# Nanobody substitutions against a GST N-terminal domain-containing protein

The target is a GST N-terminal domain-containing protein.

Target sequence: MLELYHFESCPYCQKVRNKLEELDVSYVSHPSLQGSRNRERAKKLTAEVQFPLLVDTDRNVVMIESDDICKYLEEHYGKRKS

Starting nanobody, numbered sequentially rather than by an antibody scheme: QVQLVESGGGLVQAGGSLRLSCAASGRTSSISDMGWFRQAPGKEREIVGAIRWRVGITYYADSVRGRVTISRDYAQNTVYLQMNSLKPEDTAVYYCAATSIIPLTDDIETWIFMYWGQGTQVTVSS

Modelled complex:
Amino acid sequence: MLELYHFESCPYCQKVRNKLEELDVSYVSHPSLQGSRNRERAKKLTAEVQFPLLVDTDRNVVMIESDDICKYLEEHYGKRKS
Amino acid sequence: QVQLVESGGGLVQAGGSLRLSCAASGRTSSISDMGWFRQAPGKEREIVGAIRWRVGITYYADSVRGRVTISRDYAQNTVYLQMNSLKPEDTAVYYCAATSIIPLTDDIETWIFMYWGQGTQVTVSS
């Protein structure tokens, strides 16, 4: 299951949301505004909390760089067949 | 993105030693882990070992435990694989790998690496 910690006004989060939409991939949204429970939950997942933050519970991984998240999504959830 | 360049491969006699190096460049500040892999002819690529980049904790596959050591020069973004007591079955292409994907387990067989070097040939003659 993919889980995204993000917030609406975040441009880097929008990049990841656009990639998920492009790939037709479902995910659990964790809105993470300043002061929210989800932001506090995200702080427990990594020492370096940045948004967007993606968790993949099927692969037991966390990642925090939007360009790396997009590369990960393309490689593991991409529509391309070879 | 991250570029990885391996060096140190070559021909060595059984029982010998060899040290591989891998220099990372590019967006290296996001690297969470680095690792060494190998692929022998006709076999699947397998992990040799990995290092938690910031803290320096190392992990090794059972097949090489006790014969290899991973170390790093954190300031130079370089990881090393020291191989001792080499055997002909260690003959393979050795790859350096790096990732910004943070594993939630210590089982290195499940870790996901995003960036790969070109590989360096190690040949161990009997």

All structures and outcomes here come from computed predictions, not from measurements.

## S30T

Binder Ser30, in CDR1, only grazes target Glu65 and Asp68. What does threonine's extra methyl group do?

Result: Predicted affinity is essentially unchanged, and the starting nanobody remains the parent sequence. Thr30 rests against Glu65. Elsewhere, binder Ile112 gains contact with target Tyr72, while binder Ile102 loses target Thr46.

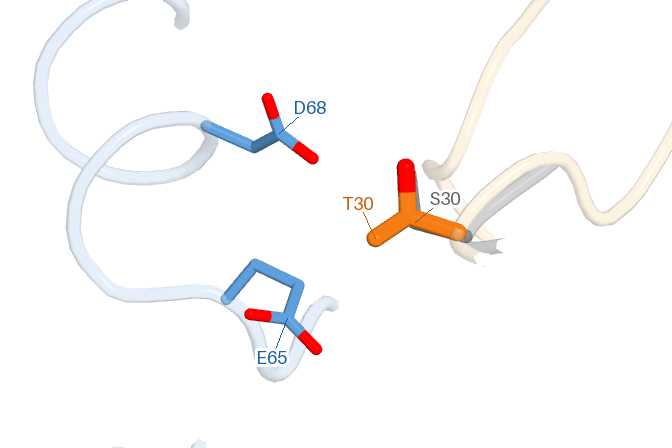
S30T near target Glu65 and Asp68, with the old side chain gray, the new one orange and target residues blue. Each close-up shows one of several predicted models, with close polar atoms joined by dashes; the text follows the consensus of the predictions, so the two can differ.

## R54W

In the binder's CDR2, Arg54 forms a salt bridge with target Glu48. How does tryptophan fare in its place?

Result: The substitution is predicted to impair binding severely. The mutant cannot be placed reliably on the target, perhaps because a bulky, neutral ring cannot replace the charge pair.

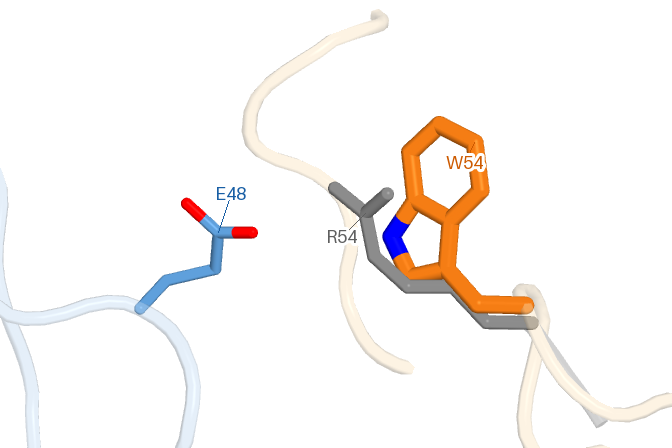
R54W beside target Glu48.

## P103D

Binder Pro103, in CDR3, brushes target Asn60 and Val61. What happens with aspartate here?

Result: Predicted affinity decreases sharply, and no dependable binding mode emerges. One possible cause is the cost of stripping water from a carboxylate near the hydrophobic Val61.

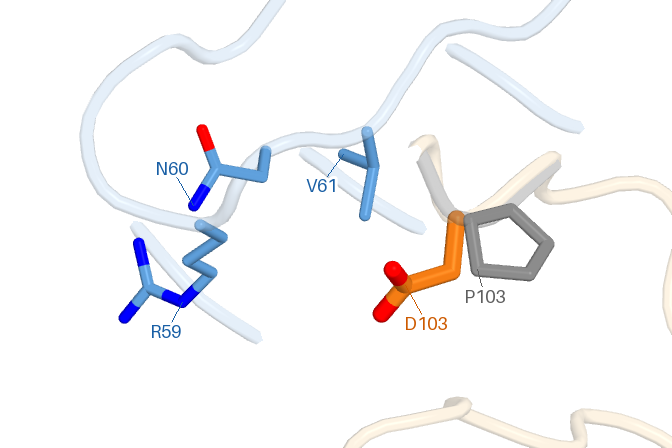
P103D with target Arg59, Asn60 and Val61.

## L104A

Leu104, in the binder's CDR3, lies along target strand residues Asn60, Val61 and Val62, and its backbone hydrogen-bonds to that of Asn60. What follows from shortening it to alanine?

Result: The mutant scores far below the parent sequence, and its position on the target is uncertain. Alanine can make the same backbone bond, so lost side-chain packing is the likelier cause.

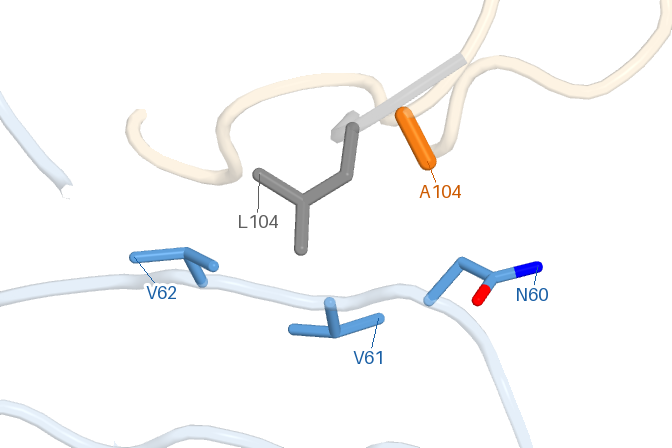
L104A against target Asn60, Val61 and Val62.

## I112Y

Binder Ile112, later in CDR3, leans on Arg59 in a target loop. How does tyrosine compare?

Result: Tyrosine is predicted to destabilize the complex greatly. There is no trustworthy model of the new contacts, but the long ring may not fit where a compact, branched side chain does.

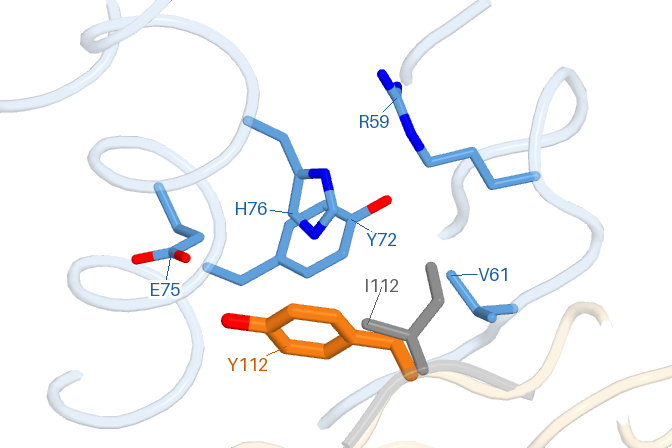
I112Y among target Arg59, Val61, Tyr72, Glu75 and His76.

## L104P

Binder Leu104 meets the target strand from Asn60 to Val62 through both packing and a backbone hydrogen bond. What does proline do here?

Result: Proline is expected to reduce affinity greatly, and the complex has no well-defined arrangement. Proline lacks an amide hydrogen and has less reach than leucine, so both backbone pairing and packing may suffer.

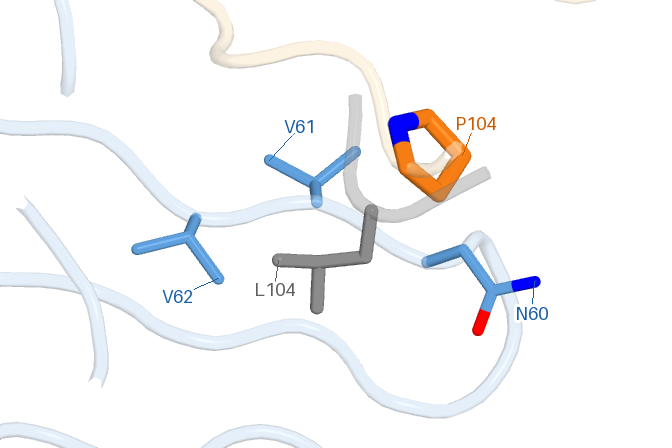
L104P alongside target Asn60, Val61 and Val62.

## P103N

Binder Pro103 makes only glancing contact with target Asn60 and Val61. What is the effect of asparagine?

Result: Predicted affinity increases greatly, and this mutant becomes the parent sequence. Asn103 touches the same residues just as lightly, so its own contacts do not explain the gain, although binder Ile112 now reaches target Tyr72. A small, neutral residue without proline's constraint may let the loop settle while avoiding aspartate's charge.

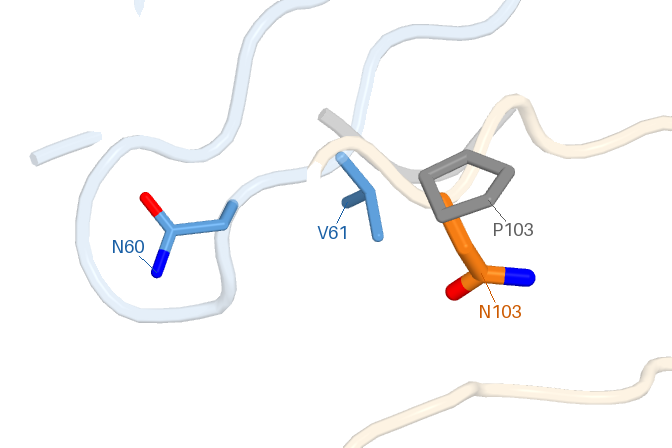
P103N next to target Asn60 and Val61.

## I102S

Ile102, in the binder's CDR3, sits against target Val62, and their backbones share a hydrogen bond. How does the complex respond to serine?

Result: Serine is predicted to impair binding strongly. Ser102 keeps both the bond and the contact, but a small polar side chain probably covers the hydrophobic valine much less effectively.

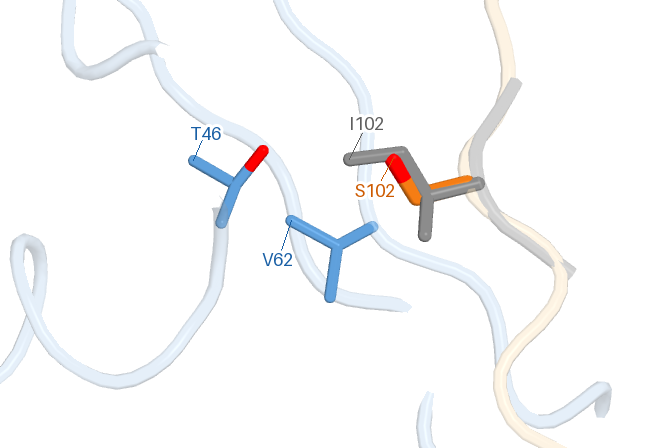
I102S with target Thr46 and Val62.

## M114L

Binder Met114, near the end of CDR3, rests on Asp68 and Lys71 of a target helix. What changes with leucine?

Result: Leucine is predicted to stabilize the complex substantially and joins Asn103 in the parent sequence. Leu114 retains both contacts and adds target Tyr72. Its branched, less flexible side chain may fit more snugly between that ring and the hydrocarbon stem of Lys71.

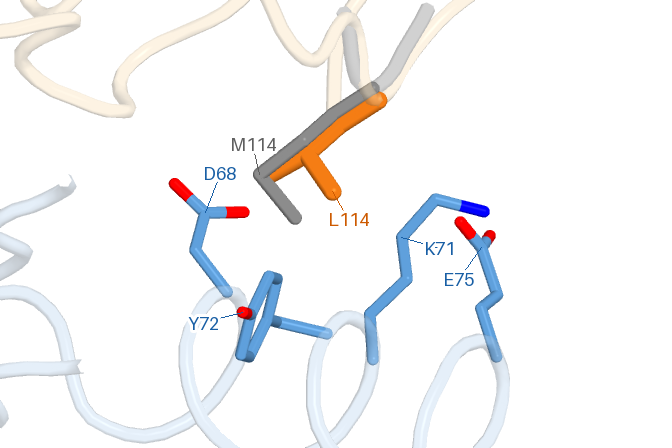
M114L beside target Asp68, Lys71, Tyr72 and Glu75.

## I102A

In this parent sequence, binder Ile102 contacts target Thr46 as well as Val62, its backbone partner. What does alanine do?

Result: A large decrease in affinity is predicted. Ala102 still bonds to and touches Val62 but falls short of Thr46. Together with the serine mutant, this suggests that the position needs nonpolar bulk.

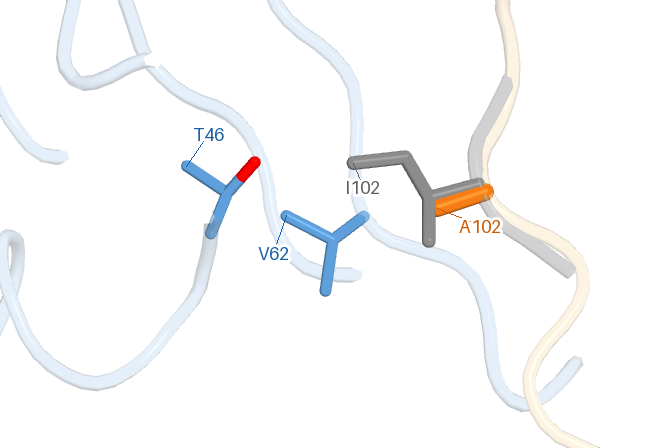
I102A near target Thr46 and Val62.

## L104N

Binder Leu104 covers target Asn60, Val61 and Val62 and pairs with the Asn60 backbone. How does asparagine, similar in size but polar, perform?

Result: This substitution is expected to reduce affinity markedly. Asn104 holds no consistent contact with the target. Binder Thr105 also loses target Asn60 and binder Ile112 loses target His76, although binder Ser30 gains target Glu65. The valines appear to need a hydrophobic partner, which may also steady the surrounding loop.

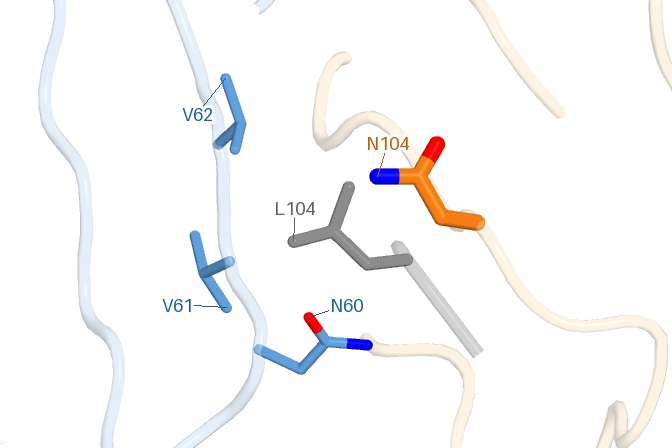
L104N with target Asn60, Val61 and Val62.

## I102F

Binder Ile102 spans target Thr46 and Val62, bonding to the latter's backbone. What happens with the larger phenylalanine?

Result: The mutant scores about level with the parent sequence, which keeps isoleucine. Phe102 preserves those interactions and adds target Ile64, while binder Arg54 regains a salt bridge to target Glu48 that the parent sequence lacks. The site seems to accommodate a ring, though the extra contacts bring no predicted benefit.

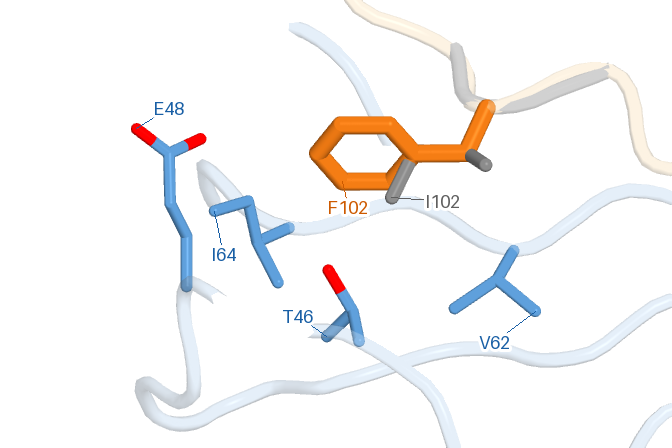
I102F among target Thr46, Glu48, Val62 and Ile64.

## N103Y

Binder Asn103 lightly skims target Asn60 and Val61. What does tyrosine bring to this position?

Result: Predicted affinity decreases steeply, leaving no reliable picture of the complex. Since the smaller proline and asparagine are both accommodated, the ring may crowd the interface or distort the loop.

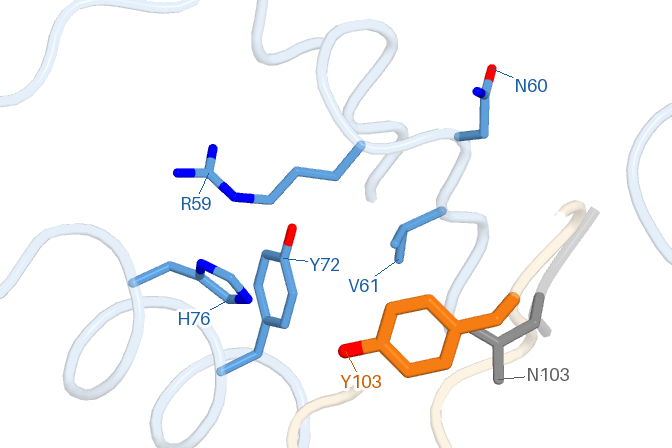
N103Y with target Arg59, Asn60, Val61, Tyr72 and His76.

## S100Y

Ser100, in the binder's CDR3, hydrogen-bonds to target Asp68. How does tyrosine, which also carries a hydroxyl, compare?

Result: Tyrosine is predicted to destabilize the complex considerably. Tyr100 presses against Asp68 without the hydrogen bond, and binder Tyr115 now packs there too. The longer side chain probably carries its hydroxyl out of position while covering a charged group.

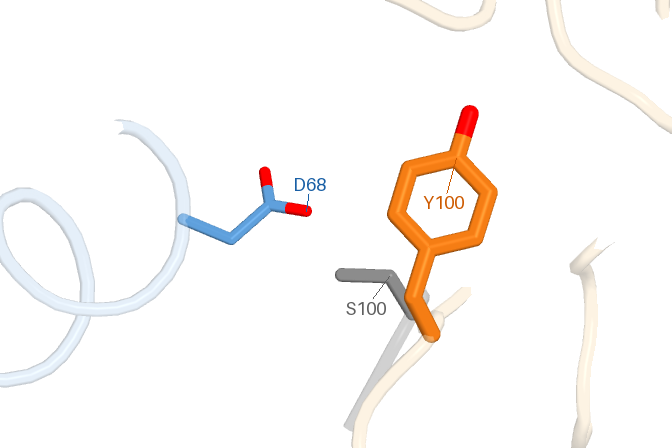
S100Y beside target Asp68.

## S30T with Asn103 and Leu114

In the current parent sequence, binder Ser30 has no persistent target contact. What does threonine do in this setting?

Result: No appreciable change in binding is predicted, so serine stays. Thr30 again meets target Glu65, a contact that seems to contribute little in either background.

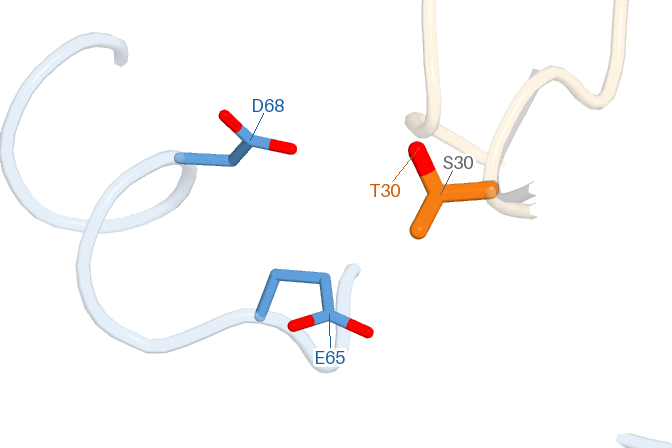
S30T near target Glu65 and Asp68.

## L114E

Binder Leu114 nestles against target Asp68, Lys71 and Tyr72. How does glutamate fare on this partly charged surface?

Result: The mutant scores far below the parent sequence, with no convincing bound arrangement. Glutamate could in principle pair with Lys71, but repulsion from Asp68 and nearby target Glu75, along with lost hydrophobic packing, probably outweighs that.

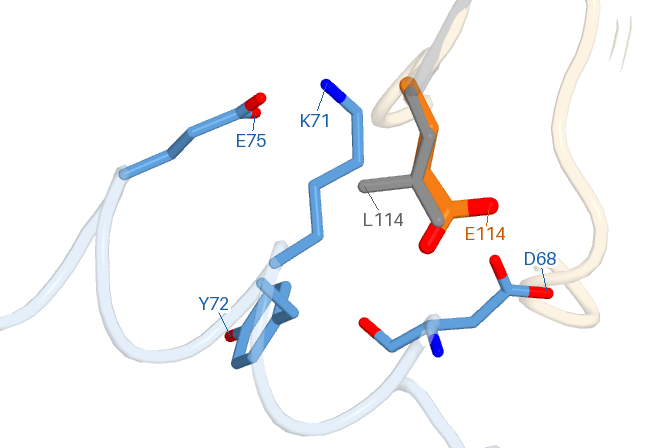
L114E laid onto the parent sequence's pose, with target Asp68, Lys71, Tyr72 and Glu75.

## What this target wants from a binder

The best design carries P103N and M114L, which together are predicted to improve binding greatly over the starting nanobody. Its interface is modelled with confidence.

Final sequence: QVQLVESGGGLVQAGGSLRLSCAASGRTSSISDMGWFRQAPGKEREIVGAIRWRVGITYYADSVRGRVTISRDYAQNTVYLQMNSLKPEDTAVYYCAATSIINLTDDIETWIFLYWGQGTQVTVSS

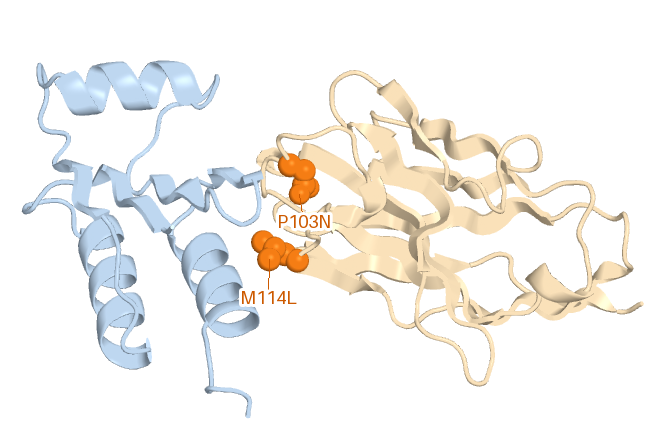
The final complex, with the target pale blue, the binder pale orange and the side chains that differ from the start as orange spheres.

The predictions favor a CDR3 that pairs its backbone with target Asn60 and Val62 and covers that strand with hydrophobic side chains: isoleucine or phenylalanine at binder position 102, and leucine at 104. Between them, position 103 matters despite little contact, and small, neutral asparagine does best among the residues tried.

Against the target helix, they favor serine at binder position 100 to bond with Asp68, leucine at 114 to reach Tyr72, and isoleucine at 112, which ends up against target Val61, Tyr72 and His76. Binder Arg27, Ile101, Thr105 and Tyr115 also make contacts, but their preferences are untested.

The predictions disfavor small side chains at binder position 102; alanine, proline or asparagine at 104; negative charge at 103 or 114; tyrosine at 100, 103 or 112; and tryptophan in place of Arg54.